The target is a Uma2 family endonuclease from Streptacidiphilus.

Target sequence: MRTQAEIYRHLREYRDALTQEPHFALPEISGGQILMMMSPSPRHDLNALRIQQQLLAQLEGGLVAATLGDVEDENLGVLRRPDVIVVPEAAFDTSDSALDPAEILLAVEIVSPNNPENDYQGKLRDYPAMGIPHYVIIDPRDGTAHHYWKPVAKGGRAVYEAHVPYVFGDVIKVDEWTIDTGALRRYAPEDGE

Starting minibinder: MINDLEDDILTITVNMELYDKEEIRKIAKRYAEIGKVVIPGLKLIRIRFIEGDEVEIIDEKLN

Modelled complex:
């Protein structure tokens, strides 16, 4: 029987061989599957940009906020593409094809209009298993947000032990950092197209 | 879900609006052709198209 890591290597070869379609983002890998999502809208990307700018202005000690980067955990069979990460700049100084999740201090995901399950179920499972200390979900569909932290082992799996909900207008506190959601945009009805 | 690749089945899950079935079928055929080349011994490519609660499954046999 193949391990998750063996299956992941096959899925990674397949994912790397795909020709990018104009309407799809680069695929992710989780749960033994290739996951394909529609490319994000400009409004989604505006929220990512504003969060990155806020975080970057607060970061010290060689940390950066980035809107790029694949994060890979081969043993878990996971490849994710977070919308915004906080990570040491030095982590990008590599020839490797993906970032090590041990370098990631914060992952921020902005929920798309058509795929909430990925952020609330898939990544909420994967990110604590990868040991990422902080996970923030920004949901422009209804103007809510969530901060999860303290990954712990519980019942044979990793979960986040701590959680605080927010609404747009609030300031999210992530350790010494803040994300002011008052600057973020909700989706309009046409964004689900 | 049990990992289908252990049974030589590749599963691809695609979240998209399902209102253009001809485009969905074209996508499925392109992805099946890539699978034939990249994963030797693959028997089936299963593509699950999901929009909200709606799911459409297209199976492409590779025998």
């Amino acid at each position: 029987m193949r391990t998750q890591a063996e299956i992941y290597r096959h899925l990674r070869e397949y994912r790397d061989a795909l020709t990018q379609e104009p309407h799809f983002a680069l695929p992710e890998i989780s749960g033994g599957q290739i996951l394909m999502m529609m490319s994000p809208s400009p409004r989604h990307d505006l929220n990512a940009l504003r969060i990155q700018q806020q975080l970057l202005a607060q970061l010290e000690g060689g940390l950066v906020a980035a809107t790029l980067g694949d994060v890979e955990d081969e043993n878990l069979g996971v490849l994710r593409r977070p919308d915004v990460i906080v990570v040491p700049e030095a982590a990008f100084d590599t020839s490797d094809s993906a970032l090590d999740p041990a370098e990631i201090l914060l992952a921020v995901e902005i929920v798309s209009p058509n795929n909430p399950e990925n952020d609330y179920q898939g990544k909420l499972r994967d990110y604590p298993a990868m040991g990422i200390p902080h996970y923030v979900i920004i949901d422009p569909r209804d103007g809510t947000a969530h901060h999860y932290w303290k990954p712990v082992a519980k019942g044979g799996r990793a979960v986040y032990e701590a959680h605080v909900p927010y609404v747009f207008g609030d300031v999210i506190k992530v350790d010494e950092w803040t994300i002011d959601t008052g600057a973020l945009r909700r989706y309009a009805p046409e964004d689900g197209e | 879900m049990i990992n289908d690749l252990e049974d030589d089945i590749l599963t691809i899950t695609v979240n998209m609006e399902l209102y253009d079935k001809e485009e969905i079928r074209k996508i499925a055929k392109r992805y099946a052709e890539i699978g034939k080349v990249v994963i030797p011994g693959l028997k089936l490519i299963r593509i699950r198209f999901i929009e909200g609660d709606e799911v459409e499954i297209i199976d492409e046999k590779l025998n």

All structures and binding outcomes here are computed predictions, not assay results.

## Variant 1: positions 10 and 16

Mutating binder leucine 10 to isoleucine and methionine 16 to arginine is predicted to weaken binding. Ile10 keeps target Tyr14 and adds Leu11, but Arg16 loses methionine's packing against target Phe24 and Met38, and binder Asn15 loses its backbone pairing with target Met36. A charge probably suits that greasy patch poorly, though neither mutation is tested alone. The starting design remains the running best.

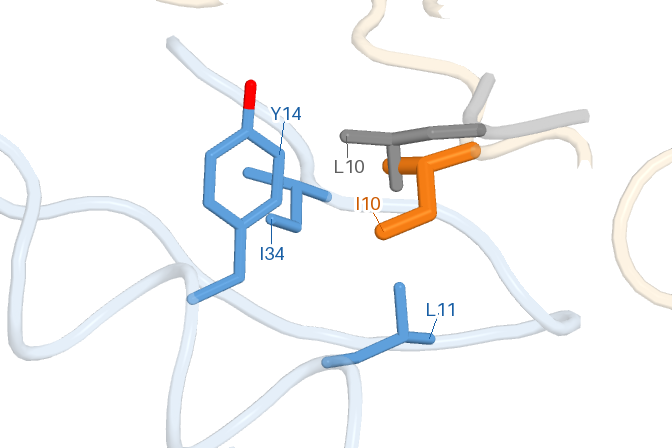
Leucine 10 (gray) to isoleucine (orange), with target Leu11, Tyr14 and Ile34 in blue. Only one of the repeated predictions is pictured each time, with dashes for its possible hydrogen bonds; the description keeps to bonds found in a majority of the models.

## Variant 2: position 12

Changing isoleucine 12 to phenylalanine leaves predicted binding about the same. Ile12 lies against target Tyr14, Ile34 and Met36, whereas Phe12 finds no lasting partner and the binder docks differently. The ring may be too large for the original arrangement. It is not kept.

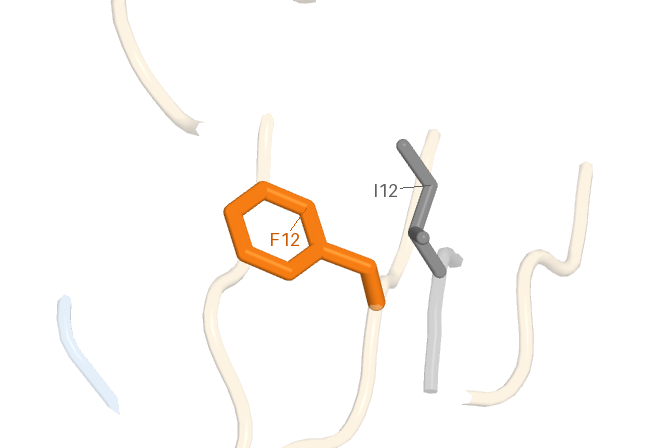
Isoleucine 12 to phenylalanine, with the old binder laid onto the new pose.

## Variant 3: positions 12 and 13

With isoleucine 12 to alanine and threonine 13 to valine, the modelled interaction gets much weaker, and both are discarded. The binder has no reliable placement, so only the old contacts offer clues. Alanine removes most of Ile12's hydrophobic bulk, and valine lacks a hydroxyl to reproduce Thr13's hydrogen bond to target Gln33. Either could unseat this second strand, which pairs with target Ile34 and Met36.

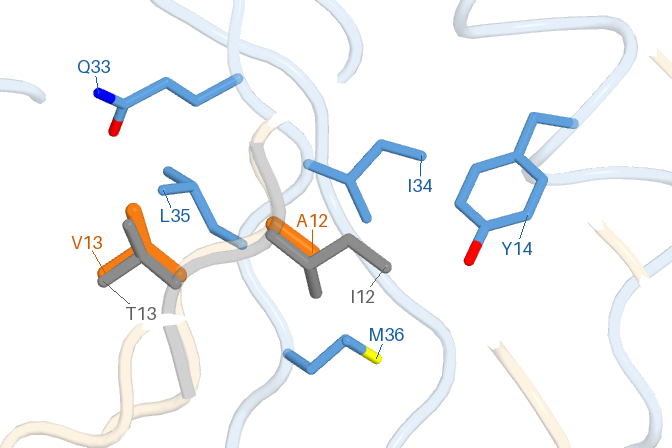
Isoleucine 12 to alanine and threonine 13 to valine, with target Tyr14 and Gln33 through Met36.

## Variant 4: positions 17 and 35

Glutamate 17 to lysine together with glycine 35 to alanine is predicted to strengthen binding. Lys17 replaces a like charge beside target Glu193 and hydrogen-bonds to the backbone there and at Gly192. Ala35 rests on target Tyr14, which glycine only grazed, and alanine generally favors a helix. Either may contribute, and this becomes the running best.

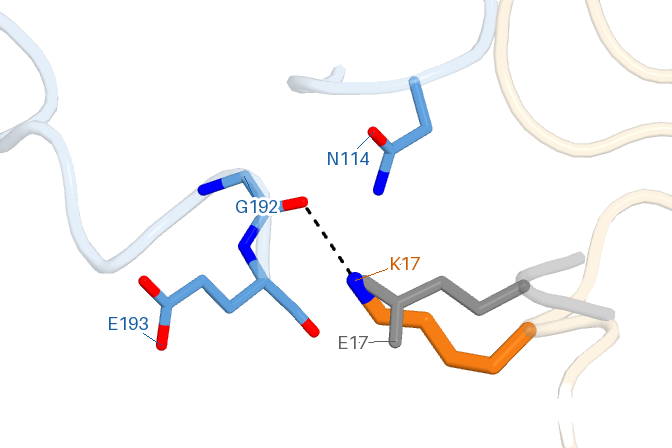
Glutamate 17 to lysine, with target Asn114, Gly192 and Glu193.

## Variant 5: position 7

On changing aspartate 7 to glycine, the modelled interaction gets weaker. Neither loop residue engages the target consistently, so the contacts don't explain it; added flexibility is one possibility. Asp7 stays.

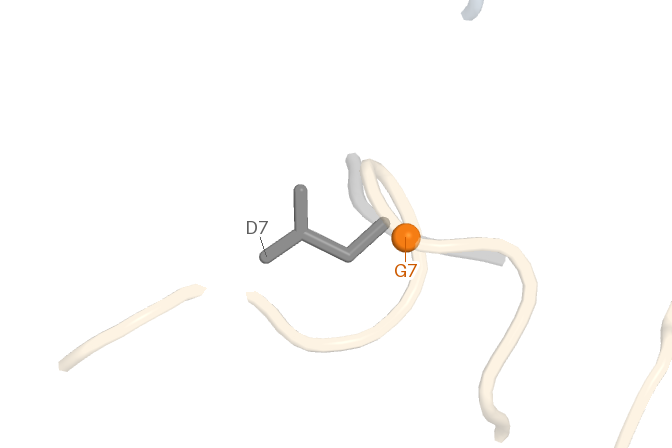
Aspartate 7 to glycine, with no target residue near enough to draw.

## Variant 6: positions 6 and 35

Glutamate 6 to lysine plus alanine 35 to leucine is predicted to weaken binding greatly. Binder positions 5 and 6 both let go of target Ile7, and the first strand loses hydrogen bonds to target Arg2 and Gln4. Leu35 meets target Leu18 in place of Tyr14, perhaps because it cannot fit where alanine sat. Charge reversal, bulk or both could be responsible, and neither mutation is kept.

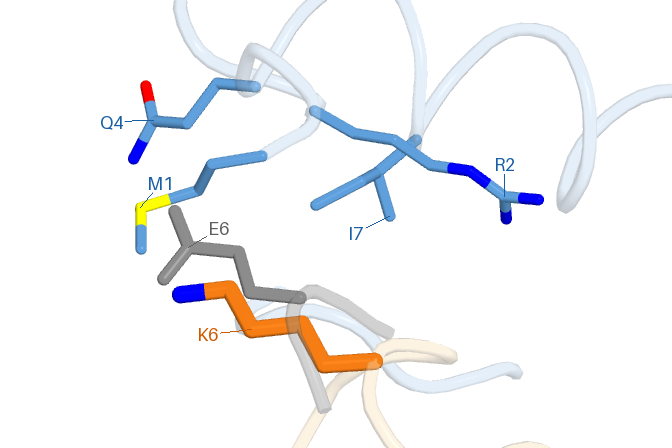
Glutamate 6 to lysine, with target Met1, Arg2, Gln4 and Ile7.

## Variant 7: positions 15 and 17

Asparagine 15 to glutamine and lysine 17 to glutamate make little difference to predicted binding. Gln15 keeps the backbone pairing with target Met36, reaches Met37 and hydrogen-bonds to Asn115, while Glu17 gives up the target's C-terminus. Gain and loss may cancel, or both may be minor. The running best stands.

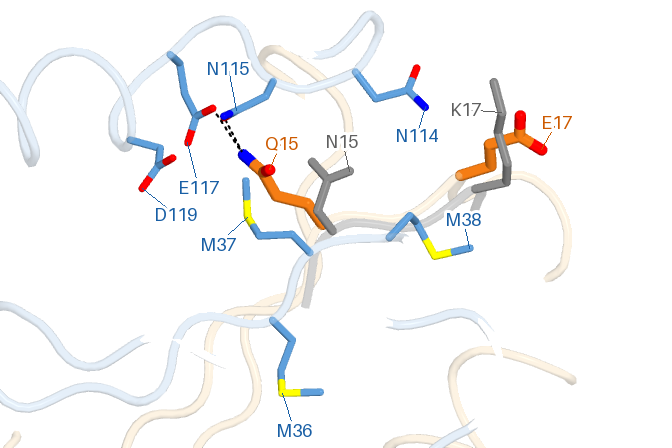
Asparagine 15 to glutamine and lysine 17 to glutamate, with target residues including Met36, Met37 and Asn115.

## Variant 8: positions 31 and 39

With tyrosine 31 to phenylalanine and isoleucine 39 to leucine, the modelled interaction gets stronger. Phe31 retains tyrosine's contacts, including target Leu18, Glu21 and Met36, so the hydroxyl looks dispensable. Leu39 touches target Tyr14 as well as His10, and binder Leu10, Ile12 and Ile27 gain hydrophobic contacts. A snugger nonpolar interface is the likely reason, and both mutations carry forward.

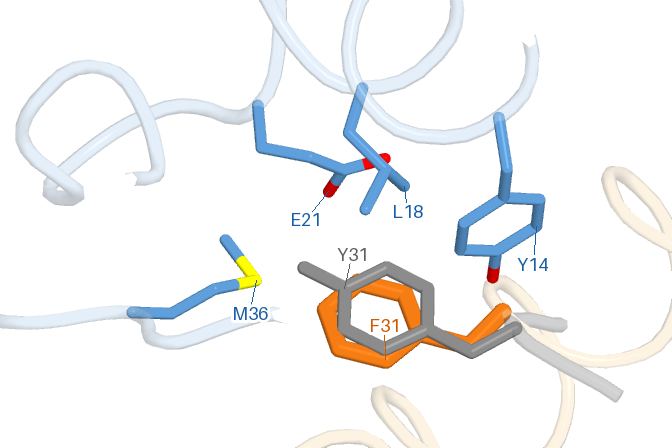
Tyrosine 31 to phenylalanine, with target Tyr14, Leu18, Glu21 and Met36.

## Variant 9: positions 15 and 31

Asparagine 15 to glutamate with phenylalanine 31 to tyrosine is predicted to weaken binding. Glu15 keeps its backbone pairing but loses target Met37, while binder Tyr31 and Ile12 both lose target Met36. The hydroxyl may disturb this nonpolar cluster, but Tyr31 reached Met36 earlier, so the new charge could matter too. Both are dropped.

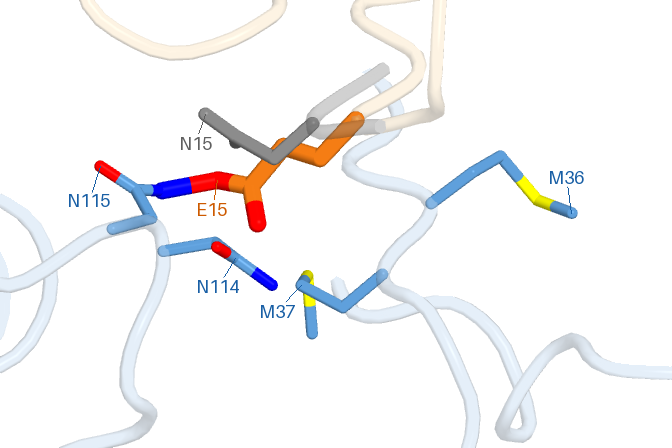
Asparagine 15 to glutamate, with target Met36, Met37, Asn114 and Asn115.

## Variant 10: position 3

Asparagine 3 to phenylalanine, on its own, is predicted to strengthen binding. Asn3 hydrogen-bonds to the backbone of target Gly32; Phe3 instead settles among target Tyr14, Leu18, Ile34 and Met36. The binder shifts so that its first strand takes up the backbone pairing, Phe3 with target Ile34 and Met1 with target Met36. Burying the ring in the patch Ile12 originally covered plausibly drives the shift. This is the new running best.

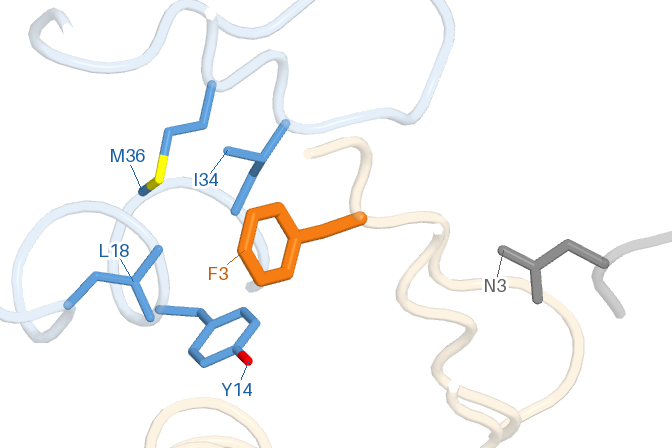
Asparagine 3 to phenylalanine, with the old binder laid onto the new pose beside target Tyr14, Leu18, Ile34 and Met36.

## Variant 11: position 4

After aspartate 4 to lysine, the modelled interaction is essentially unchanged. Both lean on target Gln33, suggesting that charge matters little here. Asp4 stays.

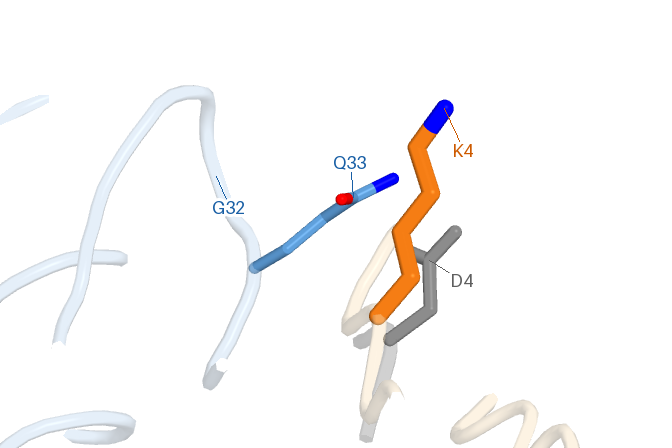
Aspartate 4 to lysine, with target Gly32 and Gln33.

## Variant 12: positions 7 and 39

Combining aspartate 7 to glycine with leucine 39 to isoleucine makes the modelled interaction stronger. Where Asp7 had no stable partner, the Gly7 backbone hydrogen-bonds to target Arg2, and binder Leu5 regains target Ile7. Ile39 touches target His10 and Tyr14, as leucine did. Glycine was unfavorable in variant 5, so its value may depend on the shifted pose or on Ile39. Both enter the running best.

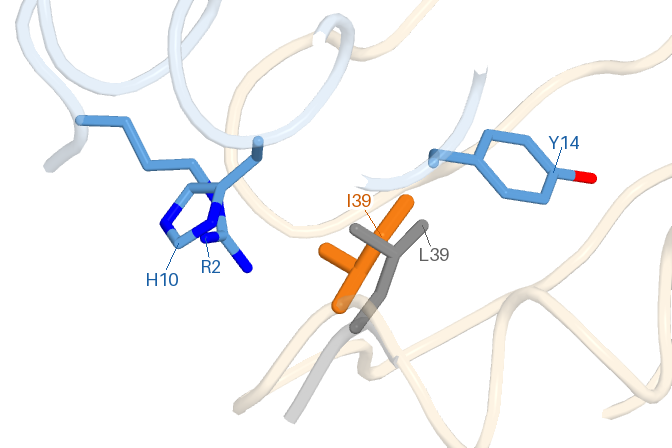
Leucine 39 to isoleucine, with target Arg2, His10 and Tyr14.

## Variant 13: position 7

Mutating glycine 7 to serine leaves predicted binding roughly level. The backbone hydrogen bond to target Arg2 survives, so it apparently does not require glycine. The running best keeps Gly7.

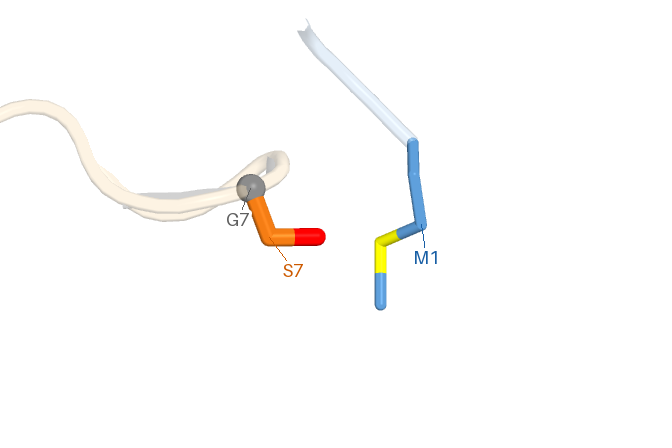
Glycine 7 to serine, with target Met1.

## Variant 14: positions 3 and 4

With phenylalanine 3 to histidine and aspartate 4 to histidine, the modelled interaction holds about steady. His3 preserves the ring packing and strand pairing and adds a hydrogen bond to target Tyr14, which may offset the cost of burying a more polar ring. His4 touches target Gly32 as well as Gln33. Neither is adopted.

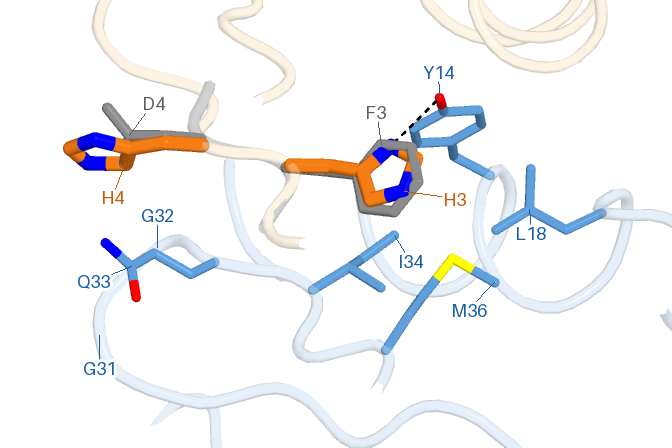
Phenylalanine 3 and aspartate 4 to histidine, with target residues including Tyr14, Gly32, Gln33, Ile34 and Met36.

## Variant 15: positions 34 and 41

Isoleucine 34 to valine and glycine 41 to arginine are together predicted to weaken binding sharply. Val34 still meets target Tyr14, Ala17 and Leu18. Gly41 lay just within reach of target Arg2, while Arg41 makes no persistent contact. Binder Pro40 loses its hydrogen bond to that arginine, and Leu5 and Ile39 lose target Ile7 and His10, respectively. Arg41 may distort the loop or repel Arg2, although the smaller valine cannot be ruled out. Both are rejected.

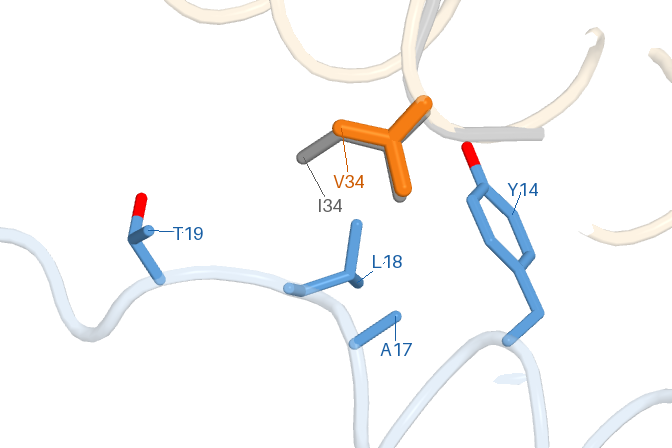
Isoleucine 34 to valine, with target Tyr14, Ala17, Leu18 and Thr19.

## What the target favors

The overall best is variant 12, predicted to bind far more strongly than the start. It carries asparagine 3 to phenylalanine, aspartate 7 to glycine, glutamate 17 to lysine, tyrosine 31 to phenylalanine and glycine 35 to alanine.

Final sequence: MIFDLEGDILTITVNMKLYDKEEIRKIAKRFAEIAKVVIPGLKLIRIRFIEGDEVEIIDEKLN

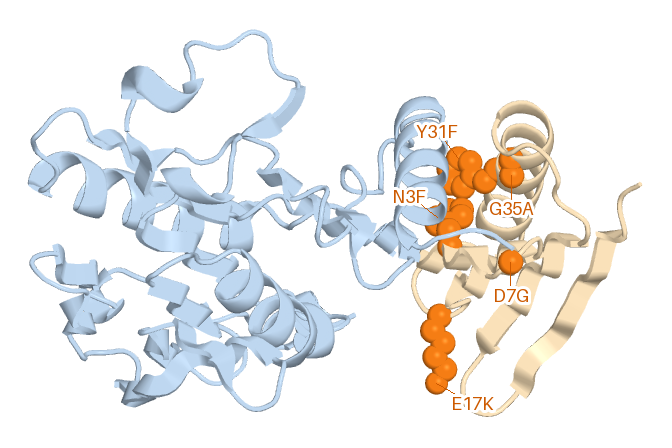
The final complex, with the target pale blue, the binder pale orange and side chains that differ from the start as orange spheres.

The predictions favor a binder strand paired with the backbone of target Ile34 and Met36, with a ring at position 3 covering those residues and Tyr14. Phenylalanine serves, as does histidine alongside His4. They also favor a nonpolar helix face around target Tyr14 and Leu18, made of binder Phe31, Ile34, a small Ala35 and Val38, followed by an aliphatic residue at 39. At the edges, binder Leu5 covers target Ile7 and Leu11, and Arg30 forms a salt bridge with target Glu21. Target Arg2 is held by binder Asp8 and the backbones of Gly7 and Pro40. Position 4 tolerates either charge, and position 7 accepts glycine or serine in this pose.

The predictions argue against arginine at 16 or 41, glutamate at 15 with tyrosine at 31, lysine at 6 with leucine at 35, and, in the original pose, alanine at 12 with valine at 13. Each warning comes from paired mutations, so individual blame remains uncertain.